# Fitting a helical minibinder to a Salmonella baseplate protein

This site on the Salmonella enterica baseplate protein poses a mixed chemical problem: leucine, proline and tryptophan offer nonpolar surface, but they lie among arginines and loop backbone that needs hydrogen-bond partners. A binder has to cover the former without stranding the latter.

Target sequence: MSKEKKRPLTDKVSAKCSPRVAYQIRARLTLFTTADQETTLAAAREAINTWTRSRQTRLGQDIVPNQIIKVLQVDGVYDVALDMPAKKVLQAHEWAECTAIDVTIAGVSDG

Starting binder, 81 residues: SPEEENEVFWMGFKIFLRMEDAETIEELREAIADYERILARMRELVAADPNPSPRAIRRVEDMEYNLAEYKKRLAELEAAQ

Co-folded model of the target and the binder:
Amino acid sequence: MSKEKKRPLTDKVSAKCSPRVAYQIRARLTLFTTADQETTLAAAREAINTWTRSRQTRLGQDIVPNQIIKVLQVDGVYDVALDMPAKKVLQAHEWAECTAIDVTIAGVSDG
Amino acid sequence: SPEEENEVFWMGFKIFLRMEDAETIEELREAIADYERILARMRELVAADPNPSPRAIRRVEDMEYNLAEYKKRLAELEAAQ
């Protein structure tokens, strides 16, 4: 049995060399009670979409949760709970690609 | 792998467009630096293949030509500062 084993680790090592680092954004917003919920959500979604697109053509850009939270803090947002992604430091030859964005309203606050 | 080679080449094309579209010397420098890094990765992939395809060899050669042209452009702009 053991001598019939294929060379499986060689292929896995090659696959681990992919320079594309995929991530997803999942965030829950709490809005101020005075904010128009639909307009504020749309603005937050537009801001994060623009931000991800502008970064995906640059190499070595770390995935940093606090930068994402900052982008989502559009006018009307009280707080951002970022469920994904976690921080990831990229190598100089790697690039990050956002494959899904899920931003929802979880509640409201008076402040 | 051929999949990784294509991912690297496609990213190189996006960076090439950044070099073409650069409006400032700083933008051009940053794009050239990224193009150097992605070209280095492309060379590694081709060098790891003992029998690389003519297409893979041409891709590296085209990227090397592009890099040289934009480095010349950057040098001209920096000299004019």
């Amino acid at each position: 049995m053991s001598k019939e084993k294929k060379r499986p680790l060689t292929d896995k090592v090659s696959a681990k060399c992919s320079p594309r680092v995929a991530y997803q954004i999942r965030a829950r917003l709490t809005l101020f009670t005075t904010a128009d919920q639909e307009t504020t959500l749309a603005a937050a979604r537009e801001a994060i979409n623009t931000w991800t697109r502008s970064r995906q053509t640059r190499l070595g850009q770390d995935i940093v949760p606090n930068q994402i939270i900052k982008v989502l803090q559009v006018d009307g947002v009280y707080d951002v709970a970022l469920d994904m992604p976690a921080k990831k430091v990229l190598q100089a030859h790697e690039w990050a690609e956002c494959t899904a964005i899920d931003v929802t309203i979880a509640g409201v606050s008076d402040g | 792998s051929p999949e990784e080679e294509n991912e690297v080449f496609w990213m190189g094309f996006k960076i090439f467009l950044r070099m073409e579209d650069a409006e400032t010397i700083e933008e051009l420098r940053e794009a050239i630096a990224d193009y150097e890094r992605i070209l280095a990765r492309m060379r590694e992939l081709v060098a790891a293949d003992p029998n690389p395809s003519p297409r893979a060899i041409r891709r590296v050669e085209d990227m090397e030509y592009n890099l040289a042209e934009y480095k010349k452009r950057l040098a001209e702009l920096e000299a004019a500062q």

All structures and binding effects here come from evaluating computer-modelled interfaces, not from measurement. Each step mutates the binder and is compared with the best design so far.

## Helices 1 and 2 against the target's loops

Step 1 combines Glu4Arg and Glu30Lys. Glu4 rests on target Cys17 and Pro19, while Glu30 forms a salt bridge with target Arg58. Predicted association deteriorates, and no reliable pose emerges. Two charge reversals near an arginine-bearing site plausibly introduce repulsion.

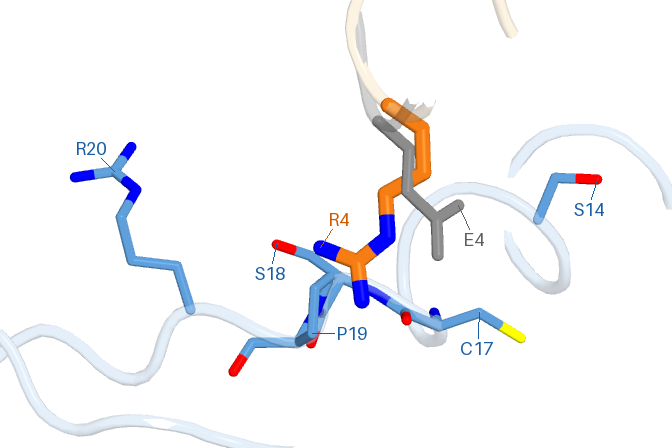
Glu4Arg overlaid on the earlier pose near target Cys17, Pro19 and Arg20, with the old side chain gray, the new orange and the target blue. The close-ups each come from a single predicted structure, whose polar contacts are dashed; the discussion ignores those that don't recur across predictions.

Step 2 makes Val8Asn, Met11Phe and Ile15Tyr. Val8 touches target Pro19, Met11 lies across target Thr57, Leu59 and Trp95, and Ile15 meets target Leu59. The computed verdict is destabilizing for binding. Placement becomes uncertain; two added rings may crowd this nonpolar face.

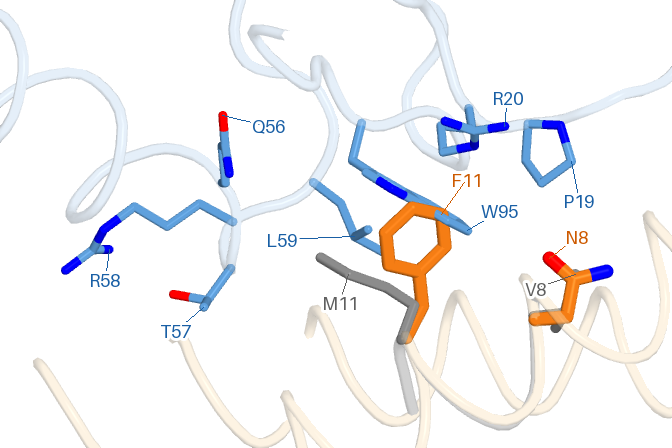
Met11Phe and Val8Asn on the earlier pose, near target Pro19, Leu59 and Trp95.

Step 3 is Glu7Lys, replacing a hydrogen bond partner of target Ser18 that also leans on target Trp95. In this model, the binder appears worse at binding and lacks a convincing pose. Lysine cannot accept that hydrogen bond, which may matter in this arrangement.

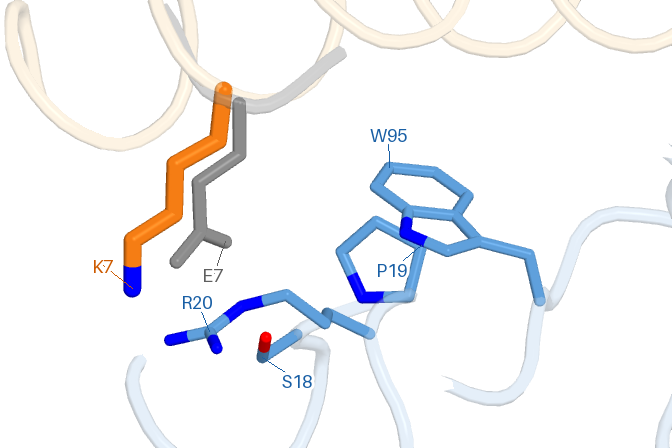
Glu7Lys on the earlier pose, near target Ser18, Arg20 and Trp95.

Step 4 pairs Asp34Thr with Ile38Leu. Asp34 hydrogen-bonds to the backbone of target Leu59, and Ile38 contacts target Leu59 and Trp95. The expected effect on affinity is detrimental. With no dependable pose, either a lost hydrogen bond or altered side-chain branching could be responsible.

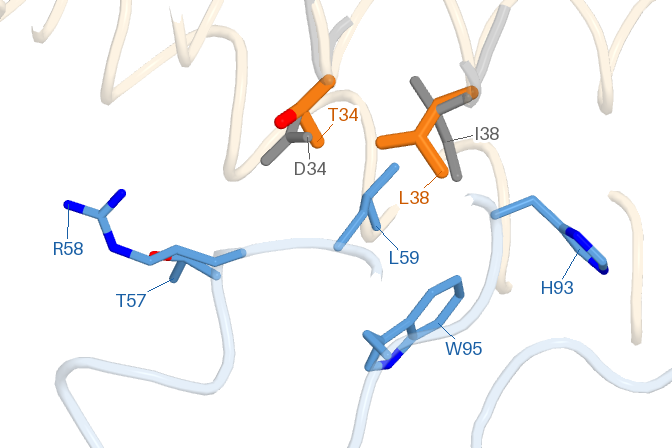
Asp34Thr and Ile38Leu on the earlier pose, near target Leu59 and Trp95.

## Position 41 and the surrounding contacts

Step 5 is Arg41Ser, removing a hydrogen bond to the backbone of target Cys17. Per the model, this probably boosts affinity greatly, and it becomes the best design so far. The pose shifts: Ser41 just grazes target His93, and binder Met11 gains contact with target Arg58. The long arginine may have been preventing a better seating, despite its hydrogen bond.

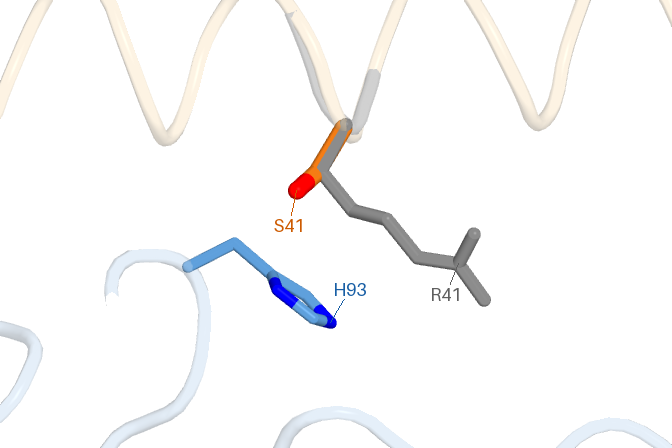
Arg41Ser near target His93, with the old binder overlaid on the new pose.

Step 6 makes Arg18Tyr, Arg37Lys and Ser41Thr. Arg18 hydrogen-bonds to the backbone of target Thr57 and lies against target Arg58, Arg37 touches target Leu59 and Ala92, and Ser41 skims target His93. Modelled association deteriorates sharply, leaving no trustworthy pose. Losing Arg18's hydrogen bond is one possible cause among three changes.

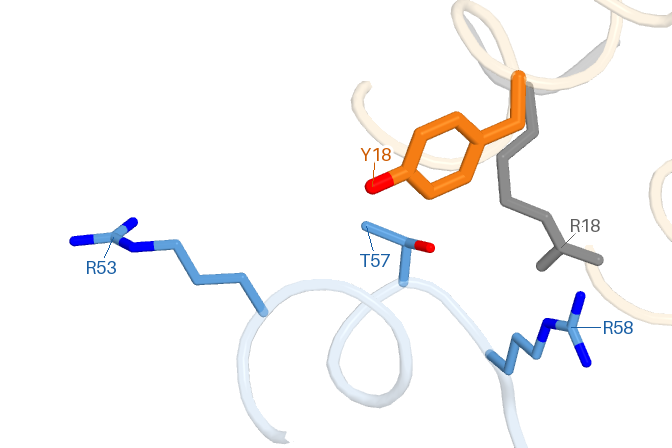
Arg18Tyr on the earlier pose, near target Thr57 and Arg58.

Step 7 is Val8Thr, at a contact with target Pro19. The predicted verdict is neutral, so valine stays. Thr8 brushes target Pro19 and Trp95; binder Glu7 gains a salt bridge with target Arg20, while binder Glu4 leaves target Pro19. These changes may offset each other.

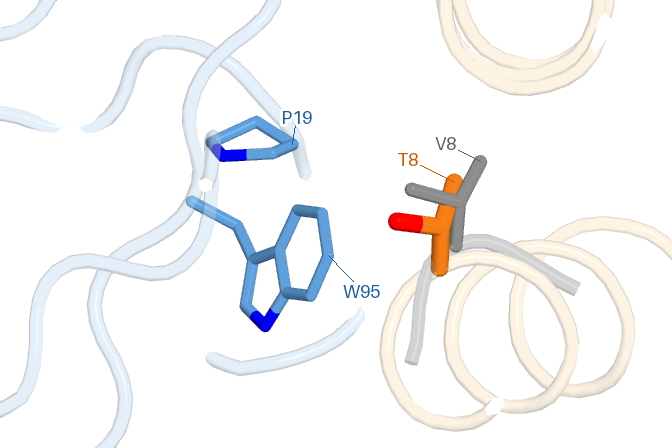
Val8Thr beside target Pro19 and Trp95.

Step 8 combines Glu7Asp, Arg18Glu and Asp34Asn. Glu7 hydrogen-bonds to target Ser18 and touches target Arg20 and Trp95; Arg18 and Asp34 bond to the backbone of target Thr57 and Leu59. In this model, the binder appears much worse at binding. The pose shifts, none of the replacements holds a steady contact, and binder Met11 and Ile15 lose target Leu59. The polar contacts may help keep the nonpolar ones aligned.

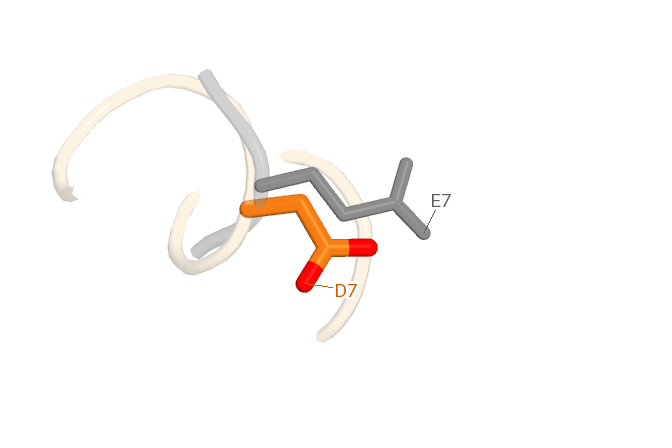
Glu7Asp with the old binder on the new pose, and no target residue near enough to draw.

Step 9 makes Glu7Arg, Arg18Ile and Arg58Glu. Glu7 and Arg18 hold the contacts just described, while the binder's own Arg58, on helix 3, has no steady target partner. The expected effect on affinity is strongly detrimental, and the pose is unresolved. Isoleucine's side chain cannot hydrogen-bond to target Thr57, though the other mutations may contribute.

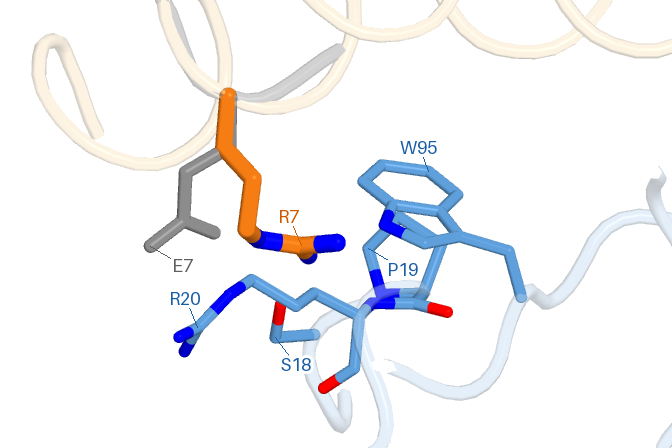
Glu7Arg on the earlier pose, near target Ser18, Arg20 and Trp95.

Step 10 pairs Val8Ile with Glu30Phe. Val8 sits on target Pro19, and Glu30 now only grazes target Arg58. Per the model, affinity probably stays about the same, and neither is kept. Ile8 retains the proline contact and Phe30 finds no steady partner, suggesting some latitude at both positions.

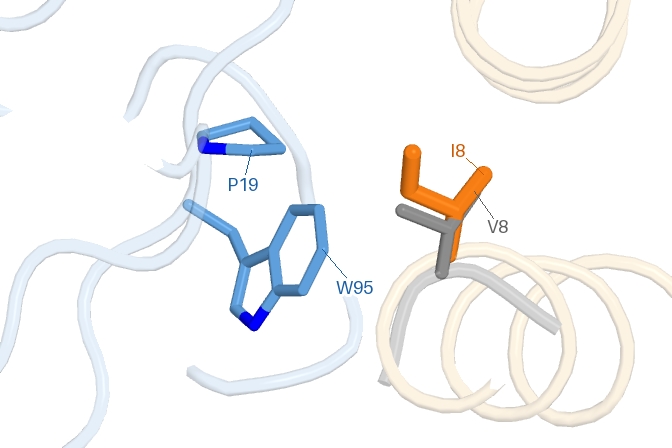
Val8Ile beside target Pro19 and Trp95.

## Helix 3 and the face opposite target Thr57

Step 11 makes Arg58Gln and Tyr65Glu, two helix 3 positions without steady target contacts. Predicted association improves, and both are carried forward. Neither new residue engages the target, so contacts do not explain the gain. A more negative binder might suit the target's arginines.

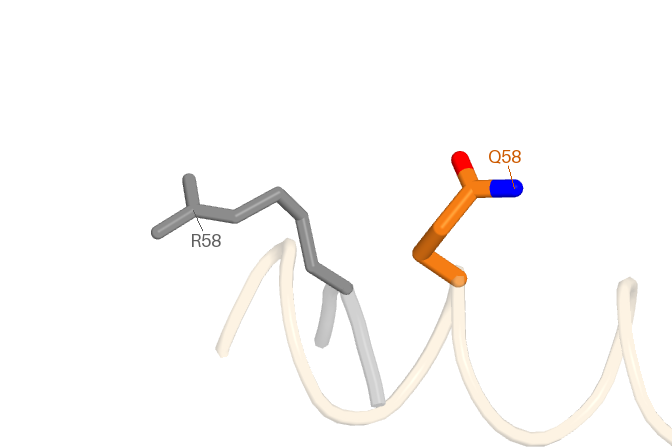
Binder Arg58Gln, with no target residue near enough to draw.

Step 12 combines Met11Phe, Glu30Ala and Ala48Leu. Met11 spans target Thr57, Arg58, Leu59 and Trp95, Glu30 again pairs with target Arg58, and Ala48 has no steady contact. The computed verdict is strongly destabilizing for binding. Phe11 adds target Gln56 and Leu48 reaches target Val13, but the salt bridge disappears. That loss, or the rigid ring's fit, may outweigh the added contacts.

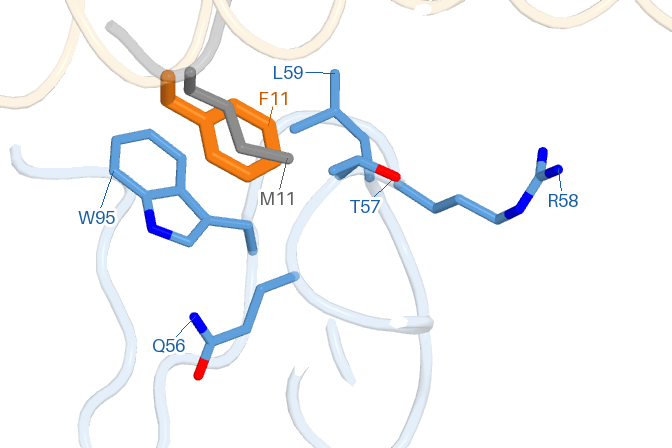
Met11Phe against target Gln56, Thr57, Arg58, Leu59 and Trp95.

Step 13 is Arg18Trp. Arg18 bonds to the backbone of target Thr57 while lying close to the like-charged target Arg58. In this model, the binder appears far worse at binding, with no credible pose. This single mutation suggests that arginine's reach and hydrogen bonding outweigh any repulsion.

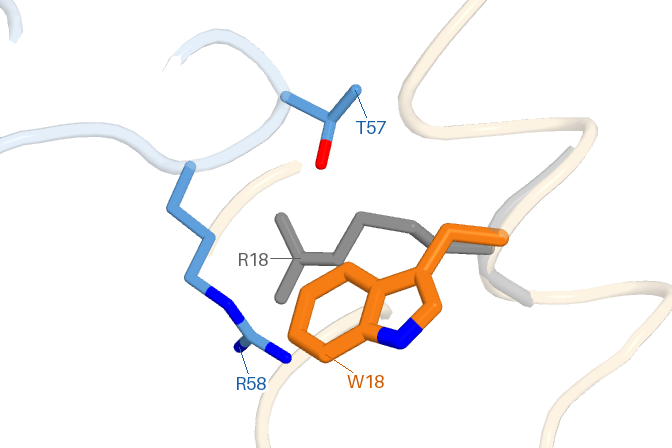
Arg18Trp on the earlier pose, beside target Thr57 and Arg58.

## The Pro19 side and the binder's N-terminal helix

Step 14 makes Glu7Lys, Val8Thr and Leu45Phe. Glu7 now simply rests against target Arg20, Val8 skims target Pro19 and Trp95, and Leu45 has no steady contact. The expected effect on affinity is beneficial, and all three are kept.

Phe45 lies on target Pro19, Thr8 on target Trp95, and Lys7 against target Arg20 despite their like charges. Binder Glu4 trades target Pro19 for a hydrogen bond to target Ser18 and a salt bridge with target Arg20, while binder Lys14 leaves target Thr57. Glu4 may be taking over Glu7's former role, which would explain why lysine is tolerated here but not in step 3. Aromatic packing on proline could also help, but no mutation can be credited individually.

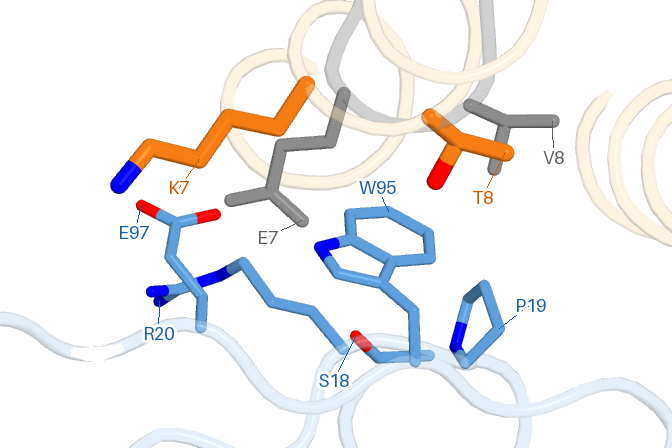
Glu7Lys and Val8Thr near target Ser18, Pro19, Arg20 and Trp95.

Step 15 pairs Glu4Pro with Met11Leu. Glu4 holds target Ser18 and Arg20, and Met11 covers target Gln56 through Leu59 plus Trp95. Per the model, this probably lowers affinity severely, and no clear pose remains. Proline cannot make those polar contacts, and branched leucine may fit less well than flexible methionine.

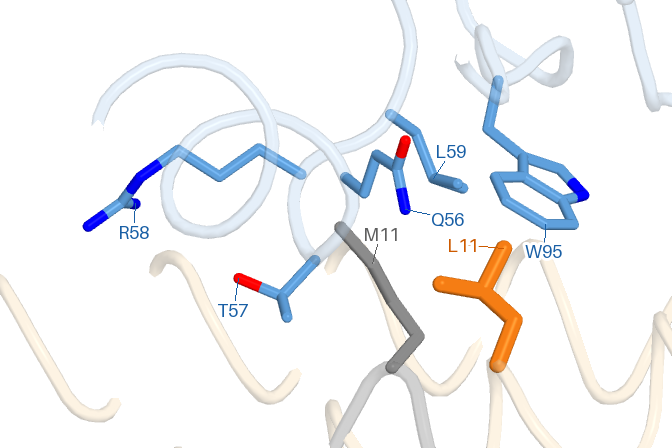
Met11Leu near target Thr57, Arg58, Leu59 and Trp95.

Step 16 is Ser41Tyr, where serine lightly touches target Pro19 and His93. Modelled association deteriorates. Tyr41 contacts both and hydrogen-bonds to the histidine, but binder Phe45 loses target Pro19. As with arginine here, a large side chain seems to cost more than its hydrogen bond earns.

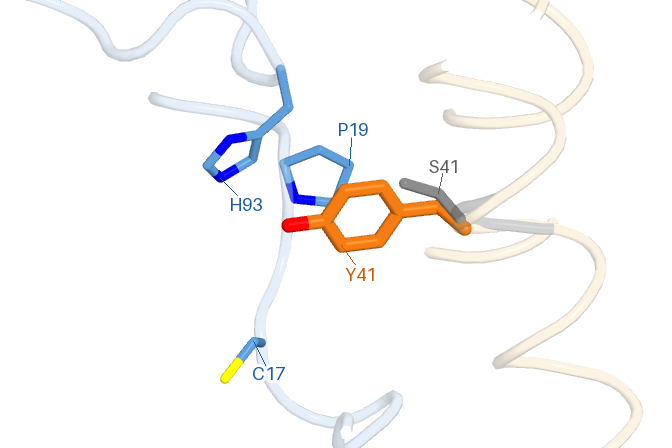
Ser41Tyr near target Cys17, Pro19 and His93, with the old binder on the new pose.

Step 17 makes Ser1Ala, Ile15Leu and Asp34Ala. Ser1 has no steady contact, Ile15 rests on target Leu59, and Asp34 bonds to that leucine's backbone. The predicted verdict is strongly destabilizing for binding, without a reliable pose. Disturbing two partners of the same leucine is a plausible cause.

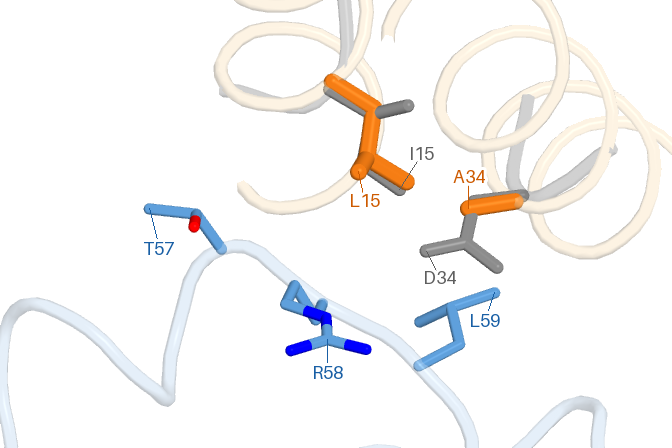
Asp34Ala and Ile15Leu on the earlier pose, near target Thr57, Arg58 and Leu59.

Step 18 tests Ser1Ala alone, at the unengaged N-terminus. In this model, the binder appears no better or worse at binding, so serine stays. Ala1 also lacks a steady partner, which points to Ile15Leu, Asp34Ala or both as the cause of the preceding loss.

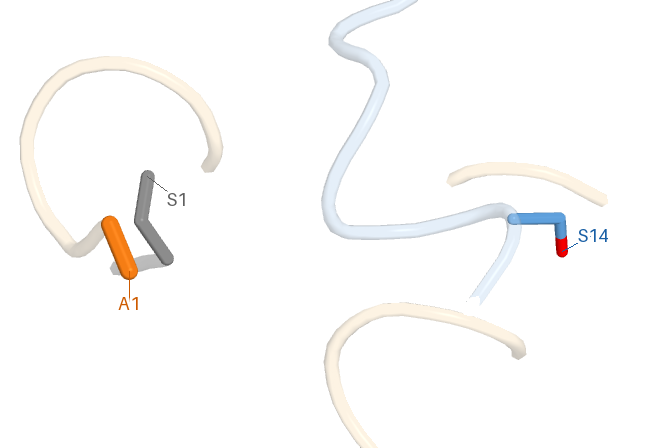
Ser1Ala near target Ser14.

## The whole interface

The best design overall comes from step 14 and carries Glu7Lys, Val8Thr, Arg41Ser, Leu45Phe, Arg58Gln and Tyr65Glu. Its interface is confidently modelled, and its predicted binding is far better than the starting design's.

Final sequence: SPEEENKTFWMGFKIFLRMEDAETIEELREAIADYERILASMREFVAADPNPSPRAIQRVEDMEENLAEYKKRLAELEAAQ

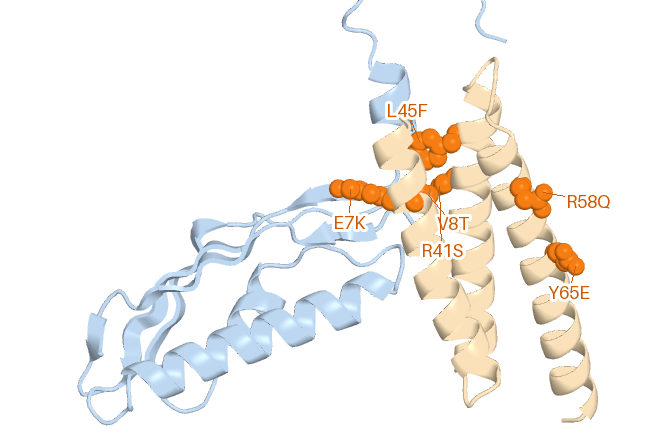
The final complex, with the target pale blue, the binder pale orange and mutated side chains as orange spheres.

The predictions favor aliphatic side chains around target Leu59 and Trp95, supplied by binder Met11, Ile15 and Ile38, with Arg37 alongside. They also favor binder Arg18 and Asp34 as hydrogen-bond partners for the backbone of target Thr57 and Leu59. Every variant altering these positions is predicted to bind worse, although only position 18 is tested alone.

Across the site, the favored arrangement has a small residue at binder position 41, an aromatic ring at 45 over target Pro19, and an acid facing target Ser18 and Arg20, finally supplied by Glu4. Binder position 8 accepts valine, isoleucine or threonine, and the less positive helix 3 is preferred for uncertain reasons.

The predictions argue against bulk at binder position 41, against replacing the backbone-binding side chains, and against assuming that extra contacts mean a better fit.